The binder covers a largely helical surface of TsaB from Hellea sp., the dimerization subunit of the tRNA threonylcarbamoyltransferase complex. Small and nonpolar residues fill the middle of this surface, and charged residues lie around it.

Target sequence: MFILGIDTTGDHCSAAIVNPEKTIAYNSEKIGRGHSERLPSMIAELIQGAGICIDDIKKISVCKGPGSFTGLRASLAFACGLALPNKLPVVGITSLRLWAHQVDPKGKKKIISVSDVRRGEFCWSAFFMGSELHPPITETAEAAKNSFINLKHDLLLQDQFVDVRIMARMSINLSPIEHPAKPLYSRAPDAKVSKSFMTQ

The starting design, an 82-residue minibinder: EDFEERKEKLADAIFDFFEEGLEEIKNSDGNKEDVRQIIQIFLELFDMLENAESDEELKEAMEKFMENKKAFEEAYEYEEEE

A model of the two together, with the target as the first chain:
């Protein structure tokens, strides 16, 4: 069983092929512009180097944010499109959950994961015993810091690296129904792009 | 609205349309080449949007999106009406 992990939420374009036992192939490149264009070629190189074919991939794992707004949408779109011909399950994991798991895979610590989502706001959640203690909360940095003071925790993580090897292995036991491959909205999205914007 | 907010709104619109497009391909038993083409189109749109640094470039990305949206809708219109 081969799992493909993909991430473009941060400064890197990263992909990995894993099985339950080990990492089969991995690449992570720090990119300036155009990291969406790199995704197809990077993944093709990983598959070829692993000596497998695309049909050997049985699950896809993707980071759904918080992170780069356009970047995360590019990797989600690519993952969902790649999955379509063979109807592969696609698991979306939040950056917040992944960061906590990366440092505490056994879930022994109470961890706050925080992302700076700009405009003076933080998006955050807390984790213990492998569980997300509440849905992600977006609020002002001041309000979030007050919440951190009042919430007992062992570790606070902010804006960490996404390791797609760990993410892909983590996804083995995750349901795409419980963890859909859709963007994590740190703010309520607008309903539609306005007509005036579209006709200018 | 600041420039970054306008980029985010367009990115959401592009992604929402991409999800609709995948659902249409799924429902029509679209082939692997149709999937490759739509993936390439949307990756190009996201790169145009990510690289946009001016109102003119953002408008260009929007116009390209609208062109691709219209072309896709015309290609799959008959399957919805059958």
């Amino acid at each position: 069983m081969f799992i493909l992990g993909i991430d473009t939420t941060g400064d890197h374009c990263s992909a990995a092929i894993v099985n339950p036992e080990k990492t089969i192939a991995y690449n992570s490149e720090k990119i300036g512009r155009g990291h969406s264009e790199r995704l197809p070629s990077m993944i093709a190189e990983l598959i070829q180097g692993a000596g497998i074919c695309i049909d050997d991939i049985k699950k896809i794992s993707v980071c759904k944010g918080p992170g780069s707004f356009t970047g995360l949408r590019a990797s989600l779109a690519f993952a969902c499109g790649l999955a379509l011909p063979n109807k592969l399950p696609v698991v979306g994991i939040t950056s917040l959950r992944l960061w906590a798991h990366q440092v505490d895979p056994k879930g022994k610590k109470k961890i706050i994961s925080v992302s700076d989502v700009r405009r003076g706001e933080f998006c955050w959640s807390a984790f213990f015993m492998g569980s997300e203690l509440h849905p992600p909360i977006t609020e002002t940095a001041e309000a979030a810091k007050n919440s951190f003071i009042n919430l007992k925790h062992d570790l606070l993580l902010q804006d960490q690296f996404v390791d797609v090897r760990i993410m892909a292995r983590m996804s083995i036991n995750l349901s795409p129904i419980e963890h859909p491959a859709k963007p994590l909205y740190s703010r309520a999205p607008d309903a539609k792009v306005s007509k005036s914007f579209m006709t200018q | 609205e600041d420039f970054e907010e306008r980029k985010e709104k367009l990115a959401d619109a592009i992604f929402d349309f991409f999800e609709e497009g995948l659902e249409e391909i799924k429902n029509s038993d679209g082939n692997k080449e149709d999937v490759r083409q739509i993936i390439q189109i949307f990756l190009e749109l996201f790169d145009m949007l990510e690289n946009a640094e001016s109102d003119e470039e953002l408008k260009e990305a929007m116009e390209k999106f609208m062109e691709n949206k219209k072309a896709f809708e015309e290609a799959y219109e008959y399957e919805e009406e059958e």

All structures and binding effects described here come from computation, not experiment. Each mutant is made from the baseline, the best design so far, and its substitutions are carried forward only if it improves on that design.

The first mutant is Phe15→Ile/Leu22→Asn/Leu43→Ala/Ala52→Val. In binder helix 1, Phe15 rests against the target's Arg73, Leu76, Ala77 and Pro183, and Leu22 against its Cys80 and Gly81. Leu43, in helix 2, covers target Pro40, Ala74 and Phe78, while the loop residue Ala52 has no lasting contact. With these substitutions, predicted binding suffers greatly. No reliable bound arrangement emerges, so the cause is uncertain, but shrinking nonpolar side chains or making them polar probably strips away too much packing.

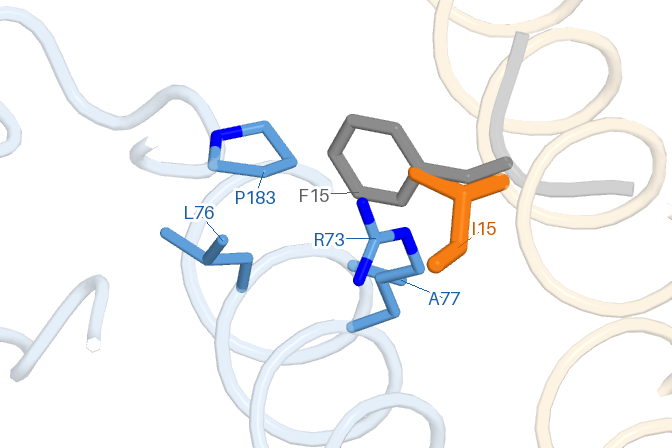
Phe15→Ile, overlaid on the earlier pose beside target Arg73, Leu76, Ala77 and Pro183, with the old side chain gray, the new one orange and the target blue. These views use one predicted model apiece and draw its polar contacts as dashes; the description keeps to bonds found in a majority of the models.

Next comes Asp2→Asn/Ala13→Ser/Glu19→Ser/Leu22→Phe. Asp2 grazes target Arg119, Ala13 has no regular partner, Glu19 forms a salt bridge with target Lys182, and Leu22 lies over target Cys80 and Gly81. Swap these in and the design ends up a weaker predicted binder. Ser19 loses the bridge, and Phe22 trades target Cys80 for Leu84. Either could be responsible.

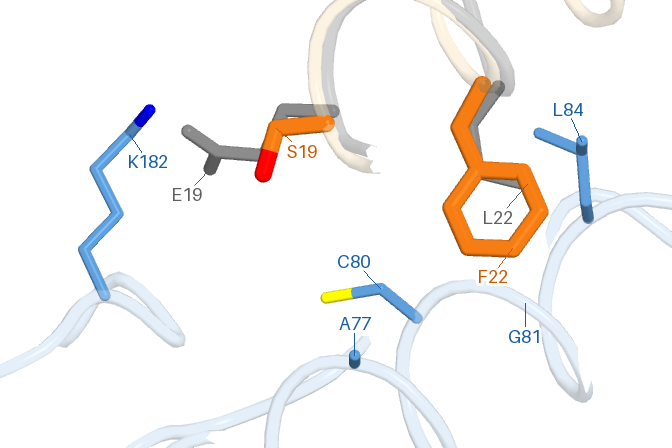
Leu22→Phe and Glu19→Ser, with target Cys80, Gly81, Leu84 and Lys182.

Glu50→Asp/Glu53→Asp shortens two acids around the end of helix 2. Glu50 only brushes target Arg33, Gly34 and Thr70, and Glu53 makes no consistent contact. In the model, this mutant looks like an improvement, and it becomes the baseline. Asp50 hydrogen-bonds with those same target residues, and Asp53 forms a salt bridge with Arg33. Shorter, less flexible side chains may position their charges better, though their separate contributions are unknown.

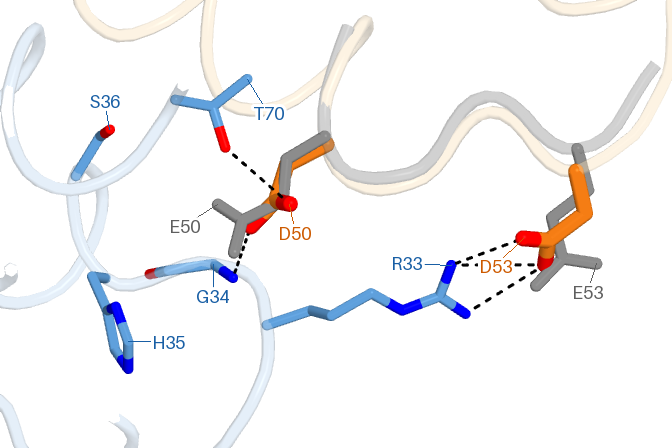
Glu50→Asp/Glu53→Asp near target Arg33, Gly34 and Thr70.

Leu43→Met replaces a side chain now lying against target Pro40 and Phe78. Placed in the baseline, it does not appreciably alter predicted binding. Met43 keeps Phe78 and exchanges Pro40 for target Ser36, Ala74 and Ala77, apparently an even trade in packing.

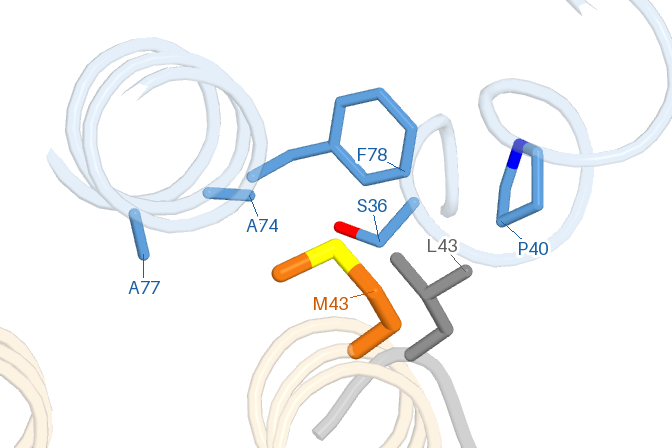
Leu43→Met among target Ser36, Pro40, Ala74, Ala77 and Phe78.

Phe18→Tyr adds a hydroxyl to a helix 1 ring that touches target Ala77. The substitution raises predicted affinity and is kept. Tyr18 preserves the packing and hydrogen-bonds to the backbone of Ala77, which plausibly explains the gain.

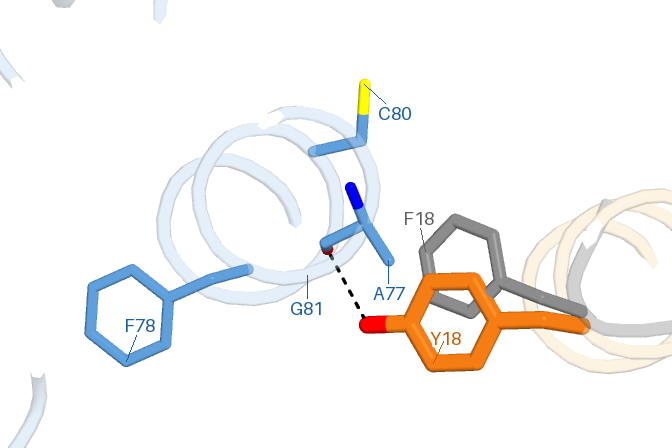
Phe18→Tyr beside target Ala77, Phe78, Cys80 and Gly81.

Leu49→Val shortens a helix 2 residue that leans on target Thr70. The valine form is predicted to perform better than the baseline and replaces it. Val49 scarcely reaches Thr70, but binder Ala11 now meets that residue, and binder Phe46 gains target Ala77. The smaller side chain may let its neighbors settle closer.

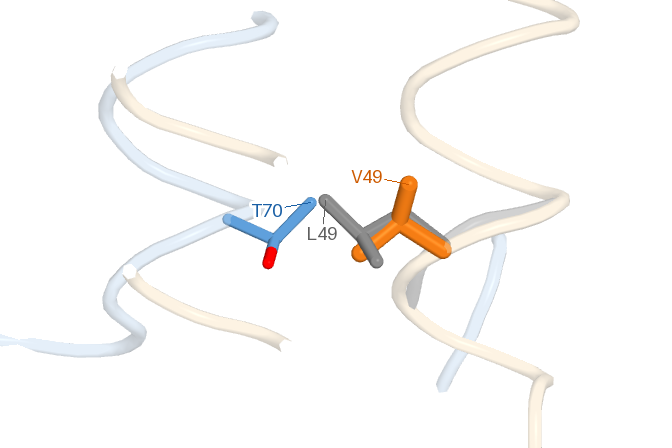
Leu49→Val next to target Thr70.

Asp12→Ser/Asp47→Asn neutralizes two acids. Asp12, in helix 1, touches target Phe69 and pairs with Arg73. Asp47, in helix 2, hydrogen-bonds to the backbone of target His35, Ser36 and Glu37 and to the Ser36 side chain. Here modelled binding suffers. Ser12 loses the salt bridge, and Asn47 retains only a backbone hydrogen bond with Ser36. Both losses may matter.

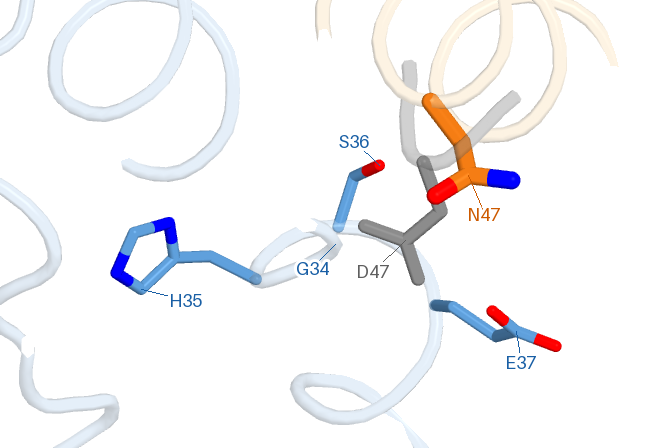
Asp47→Asn with target Gly34, His35, Ser36 and Glu37.

Asp47→Glu keeps the charge facing that same stretch of target backbone but lengthens the side chain. With glutamate swapped in, the binder is expected to be weaker. Glu47 bonds to the backbone of target Gly34 and Ser36, giving up the bonds to His35 and Glu37. Aspartate seems to have the right reach to cap the start of this target helix, where backbone NH groups are exposed.

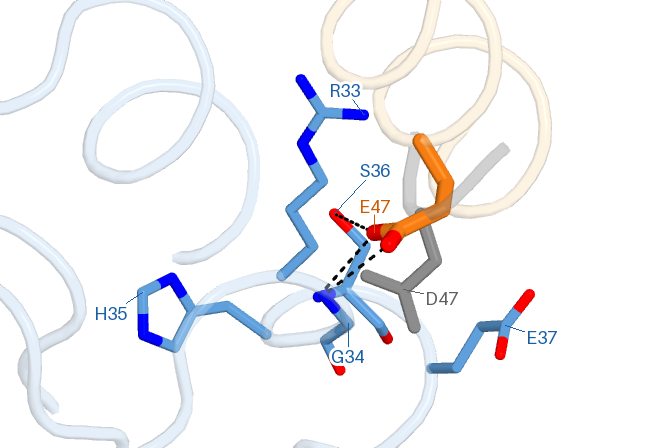
Asp47→Glu along target Arg33 through Glu37.

Glu19→Pro replaces the helix 1 partner of target Lys182. By prediction, this mutant looks like a large step backward. The salt bridge disappears, binder Leu22 leaves target Cys80 and Gly81, and binder Val35 also leaves Gly81. Proline lacks the backbone NH that a helix needs, so it probably distorts the binder beyond its own position.

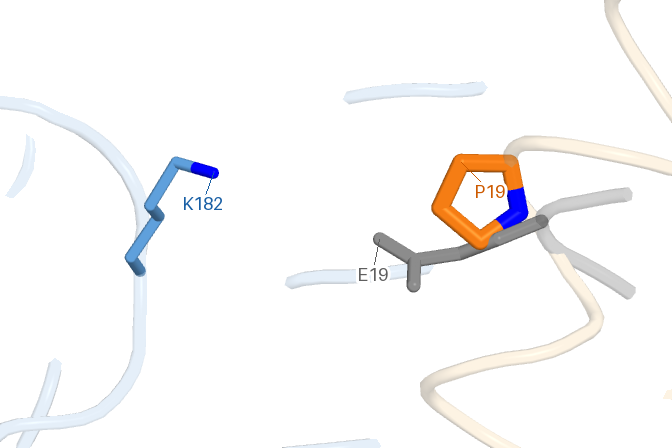
Glu19→Pro opposite target Lys182.

Asp47→Asn/Glu73→Lys changes the aspartate bonded to target His35, Ser36 and Glu37, together with a helix 3 residue outside the interface. Introduced into the baseline, the pair impairs computed binding. Asn47 again loses most of the hydrogen bonding, while binder Lys73 finds no partner. Position 47 is the likelier cause, suggesting that its carboxylate is worth having despite the like charge of target Glu37.

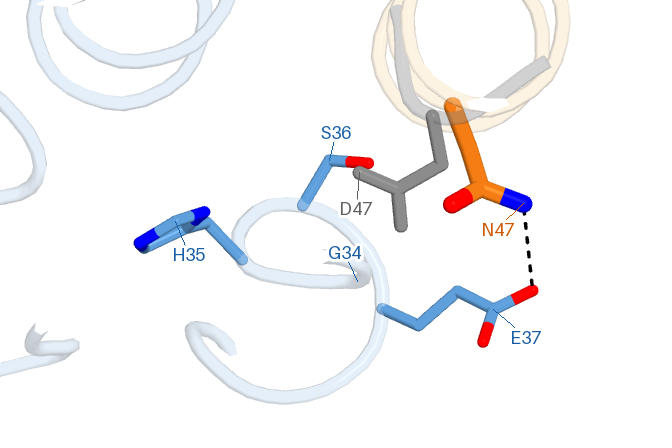
Asp47→Asn facing target Gly34 through Glu37.

Phe15→Tyr modifies the ring seated among target Arg73, Leu76, Ala77 and Pro183. It keeps predicted affinity near the baseline and is not adopted. Tyr15 touches the same residues, so the hydroxyl appears to be tolerated without adding anything.

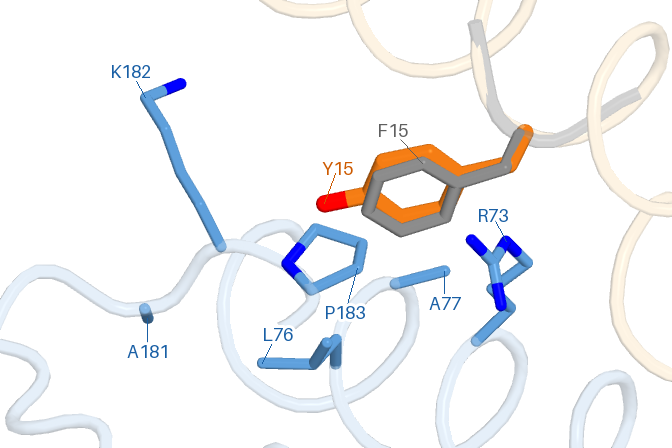
Phe15→Tyr among target Arg73, Leu76, Ala77 and Pro183.

Lys26→Asp reverses a charge late in helix 1, where the lysine lies against target Leu84. In the model, this form performs on a par with the baseline. Asp26 keeps that contact and adds a salt bridge with target Lys87. Such a peripheral ion pair may gain little because water competes for both charges.

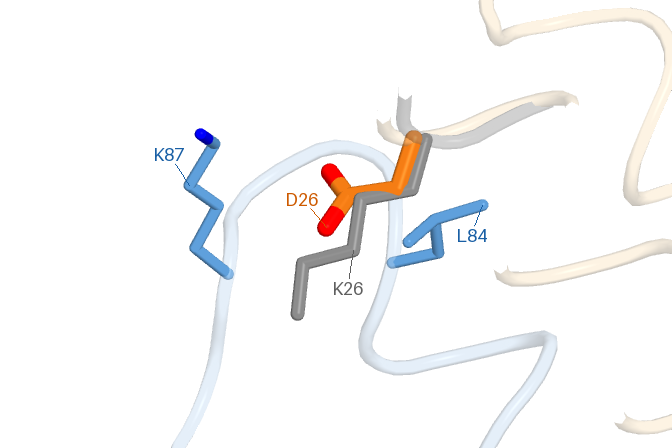
Lys26→Asp with target Leu84 and Lys87.

Phe15→Ile/Ile25→Phe alters two helix 1 residues, the first against target Arg73, Leu76, Ala77 and Pro183, the second against Leu84. Predicted binding suffers severely. Phe25 still meets Leu84, but Ile15 reaches only Arg73, and binder Ala11 and Leu22 also lose contacts. Both mutants containing Ile15 fare very poorly, which points to a need for the aromatic ring, although neither isolates it.

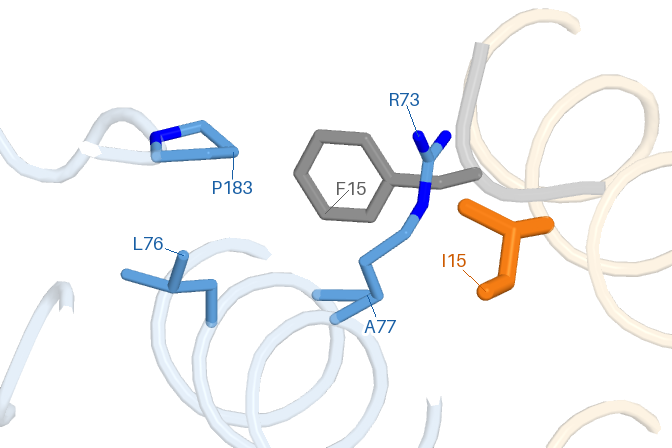
Phe15→Ile with target Arg73, Leu76, Ala77 and Pro183.

Phe46→Leu replaces a helix 2 ring spanning target Thr70, Arg73, Ala74 and Ala77. Swap it in and the design is expected to bind much like the baseline. Leu46 loses only Ala77, and binder Phe42 now contacts Arg73 and Ala77, perhaps compensating.

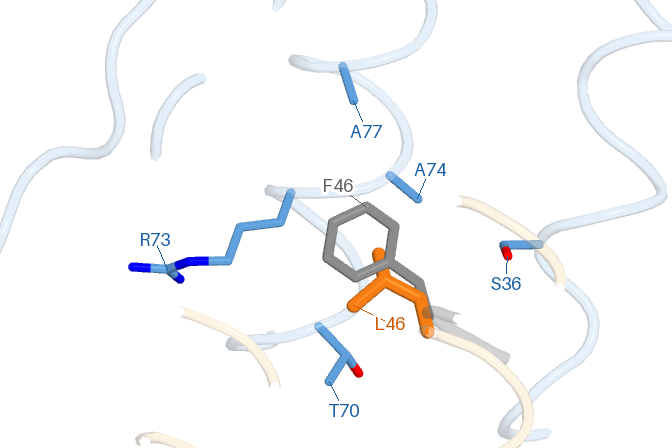
Phe46→Leu over target Thr70, Arg73, Ala74 and Ala77.

In Glu8→Gln/Asn51→Ser, the original glutamate in helix 1 touches target Phe69 and pairs with Arg119, while the asparagine in helix 2 skims target Arg33 and Gly34. The computed result looks like a step backward. Gln8 keeps the packing but loses the salt bridge, and Ser51 behaves much as before, so the missing charge is the probable cause.

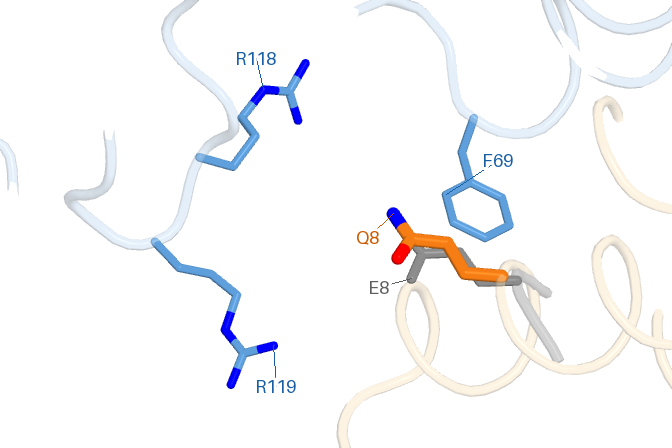
Glu8→Gln near target Phe69, Arg118 and Arg119.

Asp50→Glu restores the original residue where aspartate now hydrogen-bonds with target Arg33 and Gly34 and touches Thr70. The reversal leaves predicted binding essentially unaltered, and Asp50 stays. Glu50 still contacts these residues, though without the Gly34 bond. This hints that the earlier gain owed something to binder Asp53.

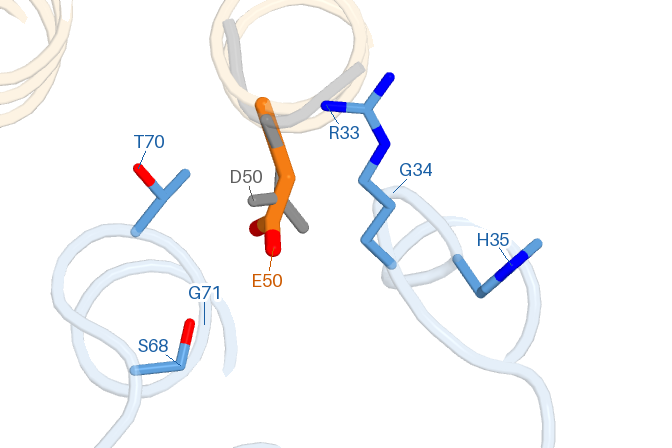
Asp50→Glu beside target Arg33, Gly34 and Thr70.

Ala11→Ile/Val35→Ile enlarges two nonpolar residues. Ala11, in helix 1, sits on target Phe69 and Thr70, and Val35, in helix 2, on target Gly81. The pair raises modelled affinity and enters the baseline. Ile11 extends to target Arg73, and Ile35 to target Leu84 and Pro85. Fuller packing at either site, or both, likely accounts for the gain.

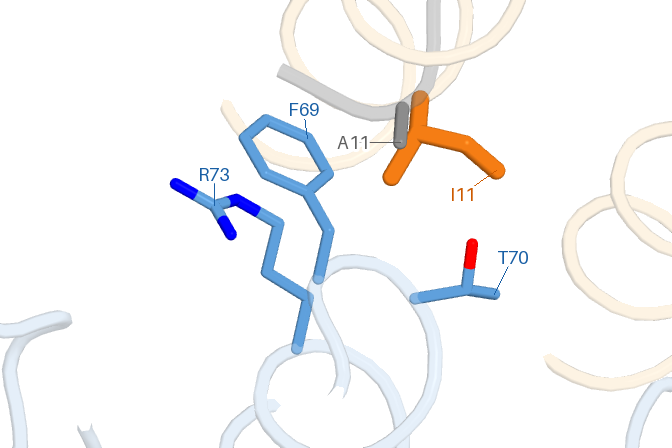
Ala11→Ile against target Phe69, Thr70 and Arg73.

Phe15→Tyr/Tyr18→Phe/Phe42→Thr/Glu80→Pro combines four substitutions. Phe15 occupies its site by target Leu76 and Pro183, Tyr18 bonds to target Ala77, and neither Phe42 in helix 2 nor Glu80 near the C terminus has a persistent contact. This form is predicted to perform better than the baseline, and all four are kept. Tyr15 preserves the ring's contacts, Phe18 gives up the hydrogen bond, Thr42 just grazes Ala77, and Pro80 stays clear. Elsewhere, binder Glu4 pairs with target Arg33 and binder Leu22 reaches target Leu84, while some other contacts lapse. These shifts do not clearly explain the gain, but the Tyr18 hydrogen bond appears dispensable in this setting.

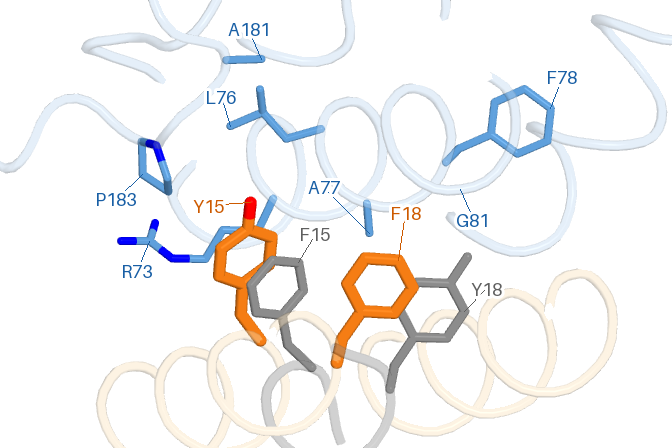
Phe15→Tyr and Tyr18→Phe with target Arg73, Leu76, Ala77 and Pro183.

This last mutant is the best design overall, with far better predicted binding than the start. It carries Ala11→Ile/Phe15→Tyr/Val35→Ile/Phe42→Thr/Leu49→Val/Glu50→Asp/Glu53→Asp/Glu80→Pro.

Final sequence: EDFEERKEKLIDAIYDFFEEGLEEIKNSDGNKEDIRQIIQITLELFDMVDNADSDEELKEAMEKFMENKKAFEEAYEYEPEE

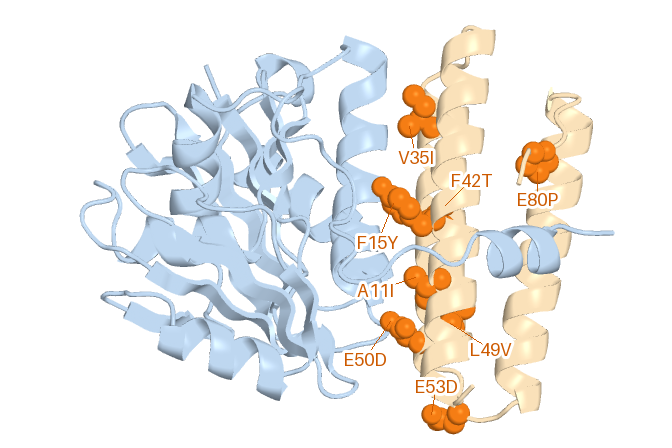
The final complex, with the target pale blue, the binder pale orange and side chains that differ from the start as orange spheres.

Against this target, the predictions favor two helices presenting a continuous nonpolar face. Binder position 15 calls for an aromatic ring, Phe or Tyr, against target Leu76, Ala77 and Pro183. It is supported on the binder by another ring at 18, leucine at 22 and the pair of isoleucines at 11 and 35. Position 43 accepts Leu or Met and position 46 Phe or Leu, while 49 does better with valine than with leucine.

Around that face, the predictions favor acids on the binder: aspartate specifically at 47 for the backbone of target His35 through Glu37, Asp or Glu at 50 with Asp53 nearby for target Arg33, and carboxylates at 8, 12 and 19 for target Arg119, Arg73 and Lys182, respectively. They disfavor neutralizing those last salt bridges, lengthening or neutralizing Asp47, replacing the ring at 15 with isoleucine, and placing proline within helix 1.